A methionine projects from the β-sheet of an EthD domain-containing protein from Emericellopsis, amid a patch of hydrophobic side chains. That protein, possibly a single domain of a longer one, is the target.

The target sequence is: MAFNLMIIYPNGSEAHFDMEYYLGTHMPRVENIWRPLGLVHWKVIHFNAPGRQGEDNDDDRGAQGCSSSKCSSSIGNILTFQSEACYQNAMQCAAAKDICSNTARFSDQQPILITGATVALGPLG

The 83-residue minibinder starts as: MSFLKIESFTMELEIDDDGVYVTVTFKINGDEDLRITEKHKILNADPKDEEQIKEIFKQLAFFFAEMLEDFGLEEIKRLFEEN

The predicted pose of the binder on its target:
């Protein structure tokens, strides 16, 4: 049964996220290490959670050039493993600490880490 | 006709001695209505920090909402057919 690791980097007034490094360097490294351990796919999305940081900010950085490292949205990544056992093996592999400690290279936020799977699927009566 | 649409979802928070959990149930309308339930553990939550948990819960609600809008019609149909 597929098992997901979901990672959220929250938006914030001081939040910075280097999407170019994340997609160009970090995630390819993660994929190379974890695909042999059962990683099936990963998907990165932007979203905006309301609150102090979830208000409508300007859609662009105005007349100034935009930096890909600054983000007014939350970033989410869904990593799907073949099974929970595969996920646990990936978290126990020697490279897992380096992967987790590399967060400081692209984000200044502590991520929210969520794991889980579908536990029921059925038609409504 | 073959159109699938998310009618609603609910999130239920559970805090116990070994962790913080969220159960999400999606109700999907189509030719046949479908219910999908997922159980999730929040790994780096402090069970005693209610403000942290509330913020995490809010982030999750919007994450799931955005994730499902980004799912194409094909992905929802695939989940429905695999039942």
């Amino acid at each position: 049964m597929a098992f997901n690791l979901m990672i959220i980097y929250p938006n914030g007034s001081e939040a910075h996220f280097d999407m170019e490094y994340y997609l160009g360097t970090h995630m390819p490294r993660v994929e190379n290490i974890w695909r042999p351990l059962g990683l099936v796919h990963w998907k990165v999305i932007h979203f905006n959670a309301p609150g102090r940081q979830g208000e409508d900010n300007d859609d662009d950085r105005g007349a100034q050039g935009c930096s890909s490292s600054k983000c007014s949205s939350s970033i989410g990544n869904i990593l799907t493993f073949q099974s929970e056992a595969c996920y646990q093996n990936a978290m126990q592999c020697a490279a897992a600490k380096d992967i987790c400690s590399n967060t400081a290279r692209f984000s200044d936020q502590q991520p929210i880490l969520i794991t889980g799977a579908t536990v029921a699927l059925g038609p409504l009566g | 006709m073959s159109f699938l649409k998310i009618e609603s979802f609910t999130m239920e928070l559970e805090i116990d001695d070994d962790g913080v959990y969220v159960t999400v149930t999606f109700k999907i309308n189509g030719d046949e209505d479908l219910r999908i339930t997922e159980k999730h553990k929040i790994l780096n939550a402090d069970p005693k920090d209610e403000e942290q948990i509330k913020e995490i819960f809010k982030q999750l609600a919007f994450f799931f909402a955005e994730m499902l809008e980004d799912f194409g019609l094909e992905e929802i149909k695939r989940l429905f057919e695999e039942n």

All structures and outcomes described here come from computation, and none has been measured in a laboratory.

The binder's third strand pairs with the target's strand from L113 to G122, while its first helix lies over target M6, I8 and F47. Each mutant edits the working design, meaning the strongest binder predicted up to that point, and is compared with it.

## Position 67

What does M67->Y do in the binder's first helix? Predicted binding is sharply reduced. The methionine rests against target I78, whereas the tyrosine mutant cannot be placed reliably on the target. A rigid ring may fit poorly where a slender, flexible chain lay.

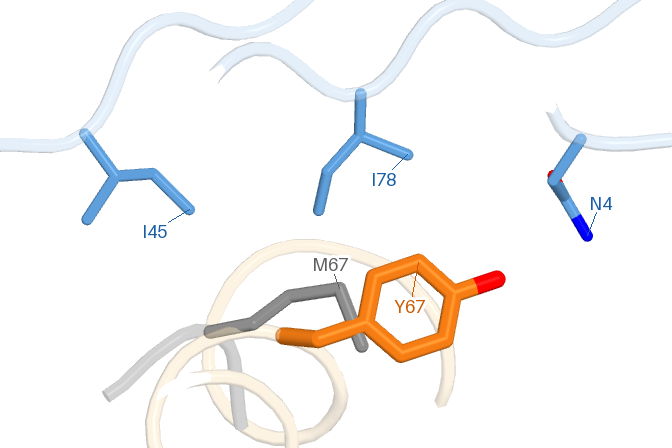
M67->Y near target N4, I45 and I78, with the old side chain gray, the new one orange and target residues blue. These views use one predicted model apiece and draw its polar contacts as dashes; the description keeps to bonds found in a majority of the models.

## Position 71

Does F71->L, in a binder loop, make a difference? It is predicted to be neutral, so F71 stays. The phenylalanine only grazes target K43 and the leucine makes no lasting contact, which suggests there is little to lose here.

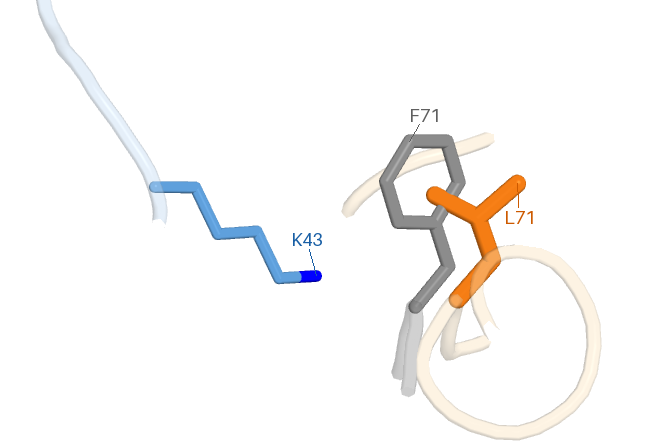
F71->L beside target K43.

## Position 38

How does E38->D fare in the pairing strand? The mutant underperforms badly in silico. The glutamate lies along target A117 and T118 and hydrogen-bonds to T118; with aspartate, no dependable complex emerges. The charge is the same, so the likely problem is the shorter reach.

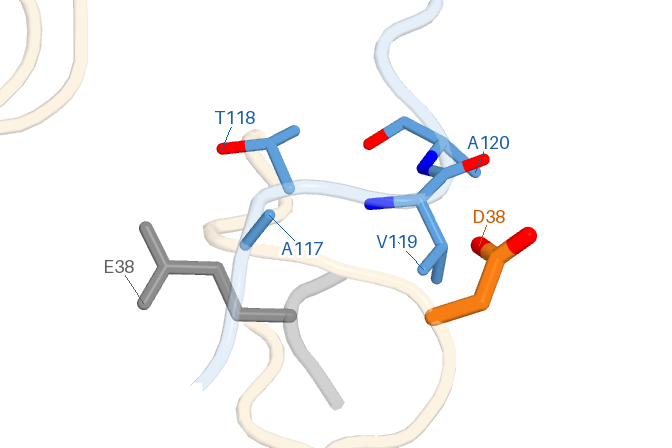
E38->D laid onto the earlier pose, by target A117 to A120.

## Position 38 again

And the longer, positively charged side chain of E38->R? This is predicted to be strongly deleterious, again leaving the binding mode uncertain. Arginine has reach, but its side chain donates hydrogen bonds where glutamate accepts them. Target T118 seems to call for both the right length and the right chemistry.

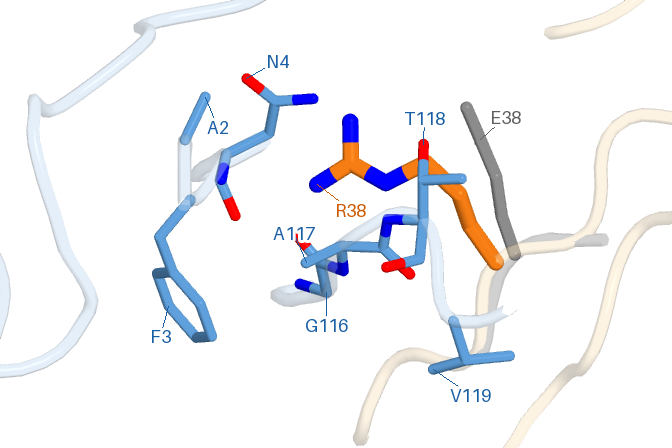
E38->R laid onto the earlier pose, near target A2 to N4 and G116 to V119.

## Positions 63 and 66

What happens when F63->I and E66->M change the first helix together? Predicted binding is reduced. The F63 ring spans target M6, I8, I45, F47, G76 and I78, of which isoleucine reaches only I8 and F47. The new methionine keeps target F47 but trades I45 for N48, and binder Q59 slips off target P10. Poorer coverage of the hydrophobic patch is a plausible cause, though neither edit is tested alone.

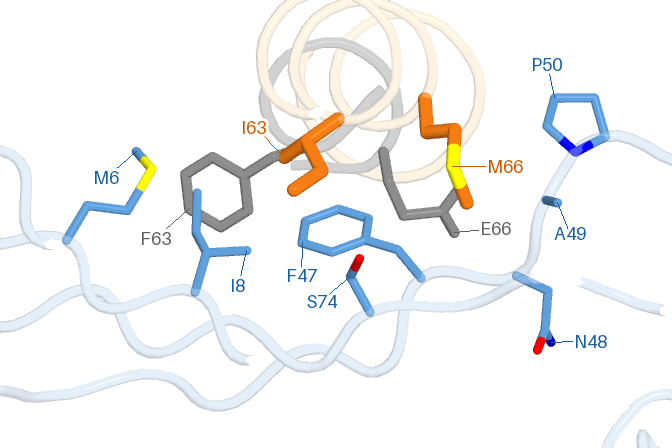
F63->I and E66->M among target M6, I8 and F47 to P50.

## Positions 36 and 38

How does the pairing strand respond to I36->V with E38->L? The pair underperforms by a wide margin in silico, and its placement is unreliable. Valine offers less side chain to target L121, which I36 touches, and leucine cannot make glutamate's hydrogen bond to target T118. The result fits the other edits at 38, but valine may share the blame.

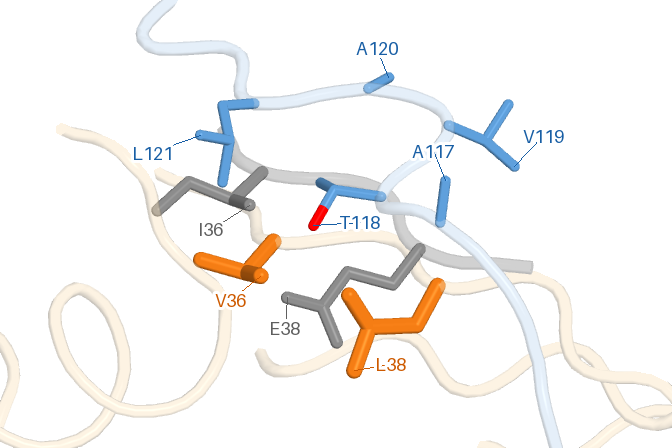
I36->V and E38->L along target A117 to L121.

## Positions 41 and 62

What about K41->D in the strand, with F62->M in the first helix? Predicted binding falls steeply, and no trustworthy arrangement is found. K41 bonds to target T115 through its backbone, while F62 covers target F47, A49 and P50. Losing that flat ring could matter, as could aspartate's low propensity for strands; this mutant cannot separate them.

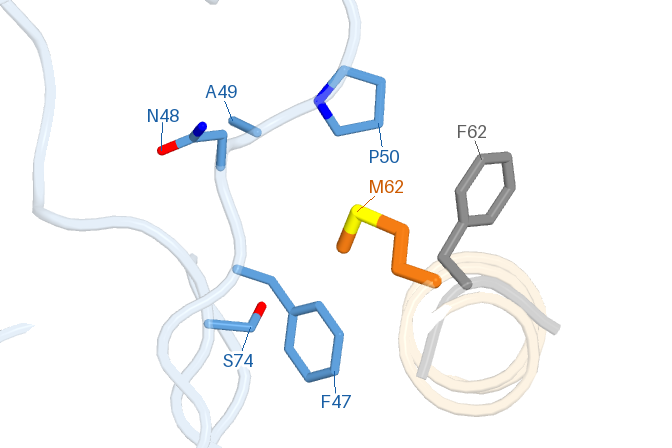
F62->M beside target F47 to P50.

## Position 44

What follows from N44->T, in the loop after the pairing strand? The edit is predicted to be severely deleterious. The asparagine hydrogen-bonds to the backbone of target P111 and L113, while the threonine mutant has no well-defined position on the target. A short hydroxyl side chain probably cannot replace an amide that both donates and accepts at a longer reach.

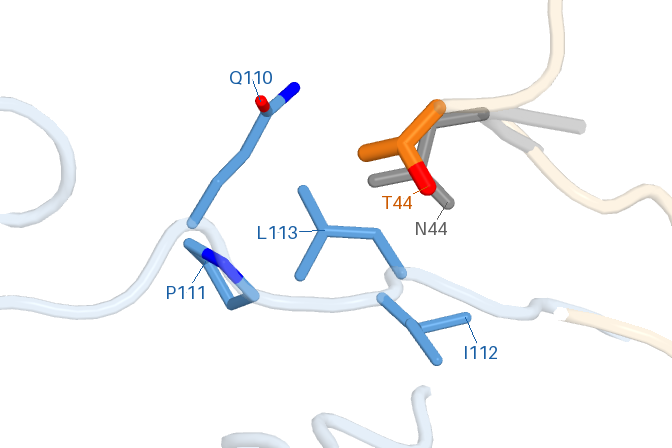
N44->T next to target Q110 to L113.

## Position 40

How does H40->Y play out in the pairing strand? It outperforms in silico and joins the working design. Tyrosine keeps histidine's contacts with target M6, I114 and G116, adds T115, and hydrogen-bonds to target N4. Binder L34 also picks up target P123. Glycine has no side chain, so G116 plausibly leaves room for the larger ring.

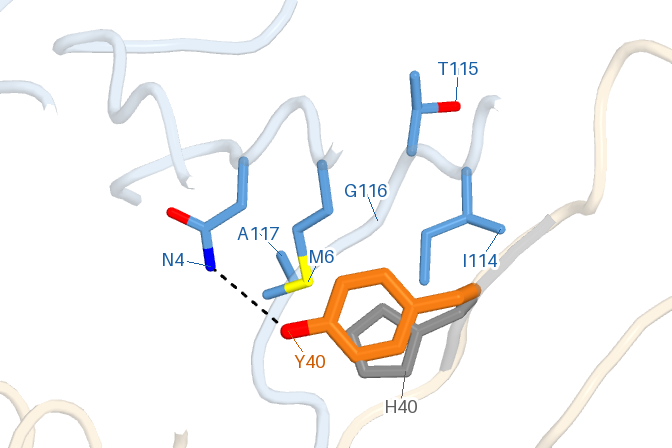
H40->Y by target N4, M6 and I114 to A117.

## Positions 33 and 64

What comes of pairing D33->N in a loop with F64->L in the first helix? Together they are predicted to be beneficial, and both are carried forward. Yet their own contacts weaken: N33 merely brushes target P123 and L124, where D33 had a backbone bond to L124, and L64 has a looser hold than F64 on target M6.

The gains lie elsewhere. Binder L60 reaches target M6, binder K58 hydrogen-bonds to the backbone of target P50, and binder Q59 bonds to target N11. The helix may be settling differently, though neither edit can claim the credit. Binder Y40 loses target T115 and its bond to N4, so that bond appears dispensable.

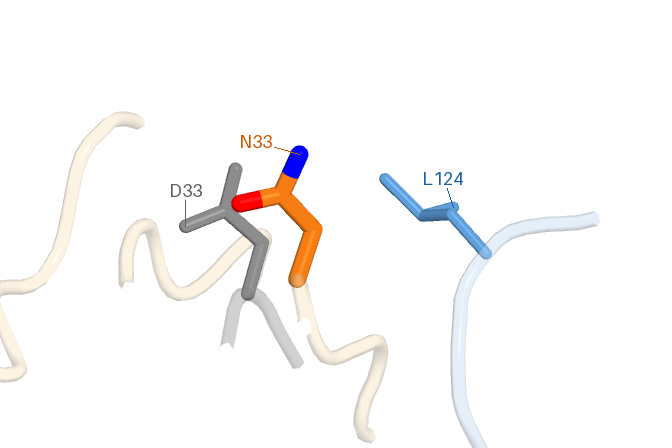
D33->N beside target L124.

## Position 34

Does L34->I matter at the start of the pairing strand? Predicted binding is unchanged, and leucine stays. Both isomers only skim the target around G122. Binder E38 gains a bond to the backbone of target T118 and loses contact with A117, with no evident net effect.

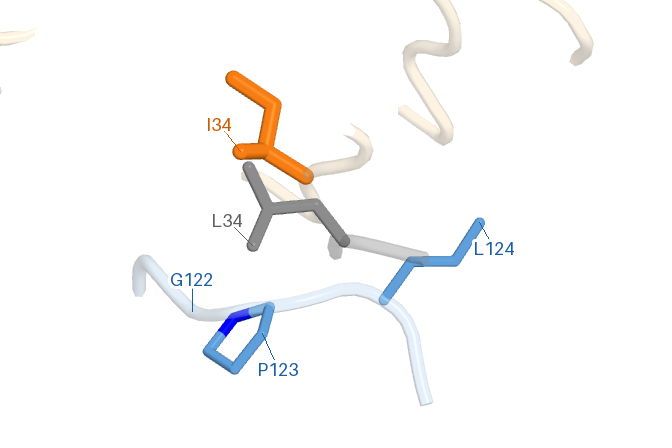
L34->I near target G122, P123 and L124.

## Positions 66 and 71

What is the effect of E66->T in the first helix plus F71->Y in the following loop? The mutant performs on a par in silico and is not kept. Threonine meets target I45 and F47 as glutamate does, and either ring at 71 just grazes target K43. The negative charge at 66 therefore looks inessential.

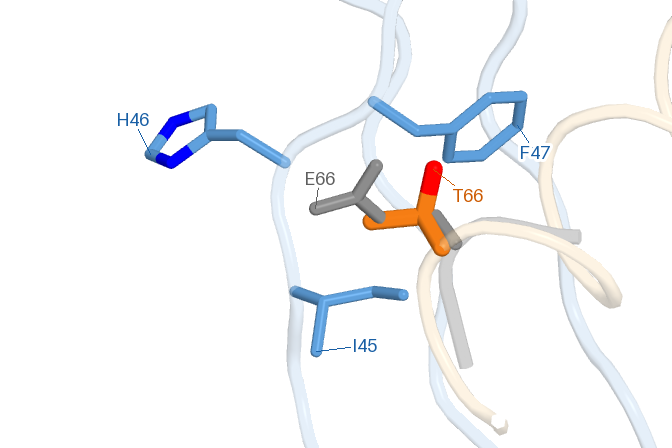
E66->T against target I45, H46 and F47.

## Positions 34 and 41

Does L34->I behave differently alongside K41->N? The combination is predicted to be neutral, leaving the working design as it is. I34 remains peripheral, and binder I42 gains contact with target I114. Asparagine preserves the bond to target T115, understandably, since that bond uses main-chain atoms.

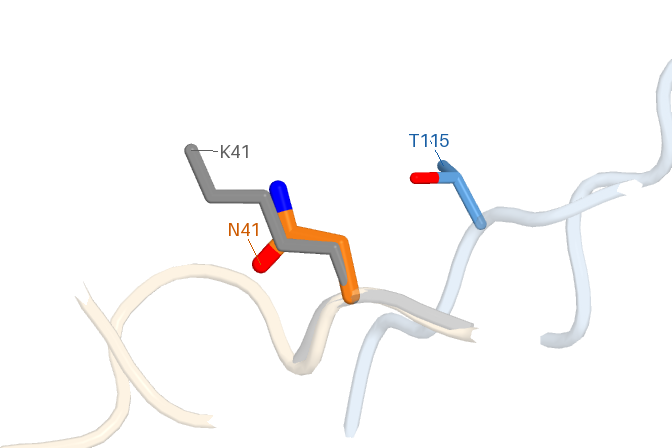
K41->N opposite target T115.

## Positions 79 and 81

What do L79->I and E81->I bring to the binder's second helix? Predicted binding is improved, and both enter the working design. L79 had no persistent target contact, but I79 nestles against target H41 and I78, its backbone hydrogen-bonding to target N4. Position 81 stays clear of the target before and after.

Binder F71 now reaches target I78, binder T37 meets target A120, and binder E38 bonds to the backbone of target T118, although binder F80 leaves target L121. The contacts point toward I79, but an indirect contribution from I81 cannot be excluded.

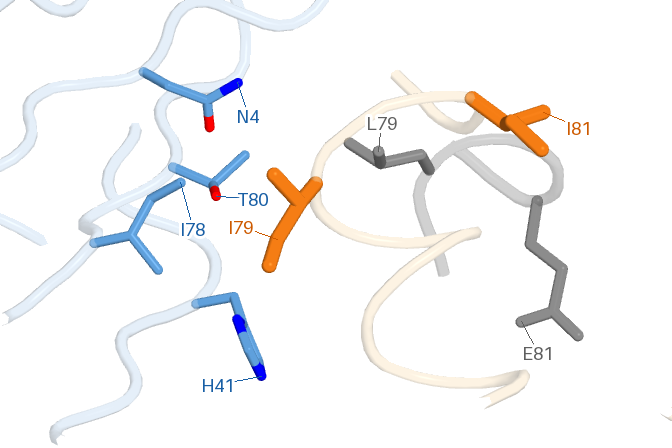
L79->I and E81->I, with the old binder laid onto the new pose, near target N4, H41, I78 and T80.

## Position 67 again

How does M67->L compare in the first helix? It underperforms in silico. Leucine actually sits more firmly on target I45 and I78 than methionine, which by now touches those residues and M6 only lightly. However, binder F71 loses target I78. With tyrosine also disfavored, this spot may suit an unbranched chain that accommodates its neighbors.

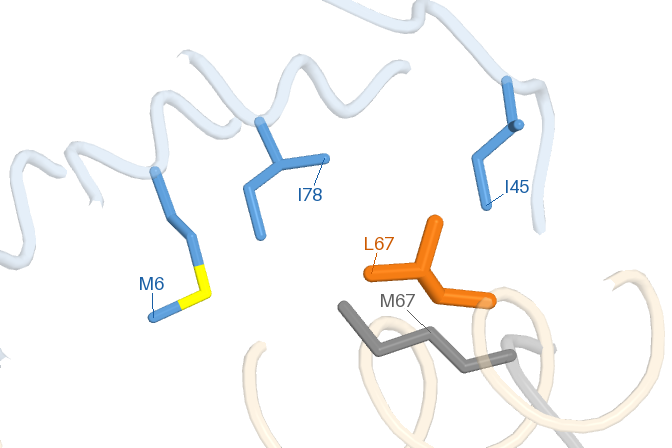
M67->L among target M6, I45 and I78.

## Positions 30 and 39

What results from G30->P in a loop and K39->V in the pairing strand? The pair is predicted to be deleterious. Valine retains lysine's backbone bond to target A117 and its contact with V119, and neither residue at 30 engages the target. But binder K27 and N33 both let go of target L124, which N33 holds by a backbone bond in the working design. Proline may distort the loop, though valine is not ruled out.

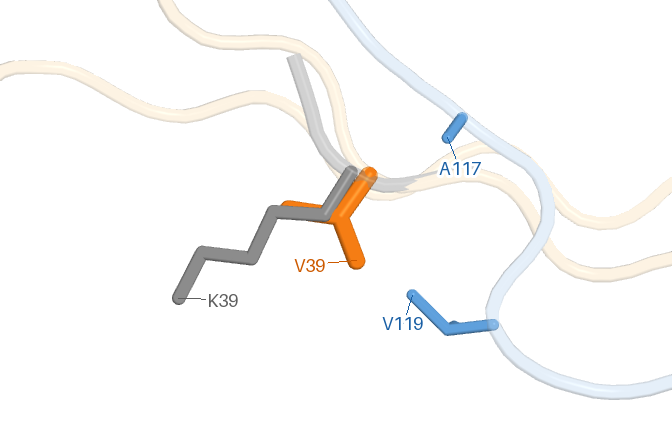
K39->V beside target A117 and V119.

## Position 56

What does I56->T do in the first helix? Predicted binding is reduced. Both side chains touch target I112, so the contacts alone do not explain it. A smaller, polar threonine presumably makes a poorer partner for that hydrophobic residue.

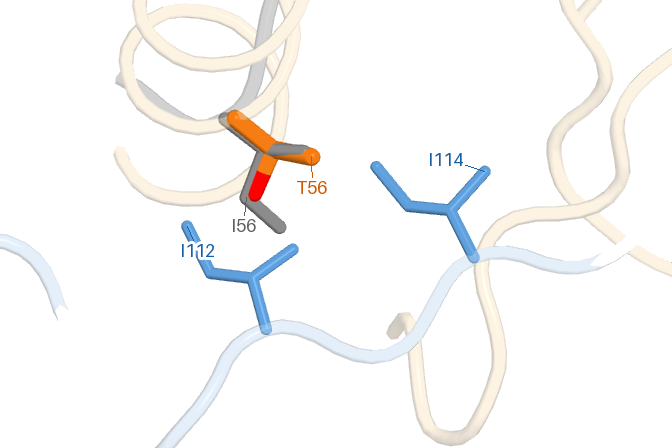
I56->T near target I112 and I114.

## Positions 41 and 79

How do K41->F in the strand and I79->V in the second helix combine? They are predicted to be neutral and are not adopted. The backbone bonds to target T115 and N4 both survive. Valine keeps target I78 but no longer reaches H41, and binder F71 also loses target I78. Binder I42 and L43 gain target I114, perhaps offsetting those losses.

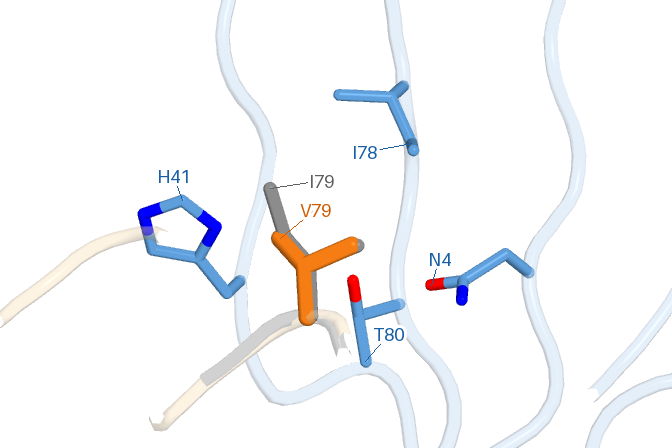
I79->V among target N4, H41, I78 and T80.

## Positions 34 and 40

What happens with L34->E and Y40->H, both in the pairing strand? This mutant underperforms greatly in silico, with no credible docking. Histidine gives up the larger ring over target M6, I114 and G116, and glutamate puts a charge where leucine skimmed target G122 to L124. The starting design docked with histidine, which casts suspicion on the glutamate or the combination.

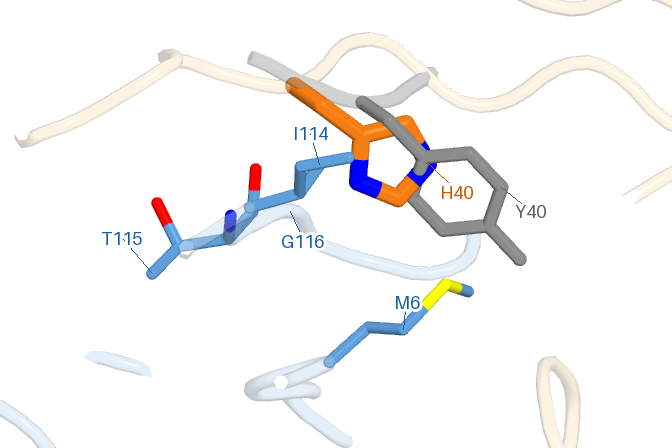
Y40->H by target M6 and I114 to G116.

## The complex and its target

The best design overall carries D33->N, H40->Y, F64->L, L79->I and E81->I. It far outperforms the starting design in silico, and its interface is modelled with confidence, including a salt bridge from binder E75 to target K43.

Its sequence is: MSFLKIESFTMELEIDDDGVYVTVTFKINGDENLRITEKYKILNADPKDEEQIKEIFKQLAFFLAEMLEDFGLEEIKRIFIEN

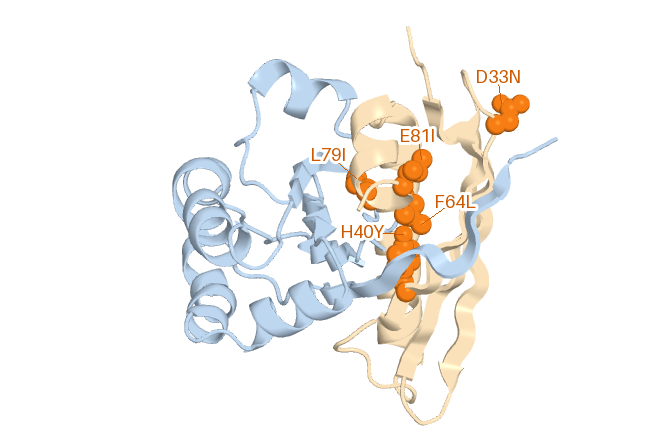
The final complex, with the target pale blue, the binder pale orange and side chains that differ from the start as orange spheres.

The predictions favor a binder that pairs backbone to backbone with target L113 to L124. Along that stretch, they favor glutamate at binder position 38 for target T118, tyrosine at 40 over target M6 and G116, and asparagine at 44 for the target backbone at P111.

Across the sheet, they favor hydrophobic cover: isoleucine at binder position 56 against target I112, methionine at 67 and, on evidence from paired edits, phenylalanines at 62 and 63 around target F47. The leading design also has leucine at 64 and a branched hydrophobic side chain at 79, beside target I78.

Binder positions 34, 41, 66 and 71 tolerate some variation, although mutants with an acidic residue at 34 or 41 fare poorly, as does one with proline at 30, each alongside another edit. The clearest things to avoid, by these predictions, are replacing E38 or N44, putting a ring or branch at 67, and making 56 small and polar.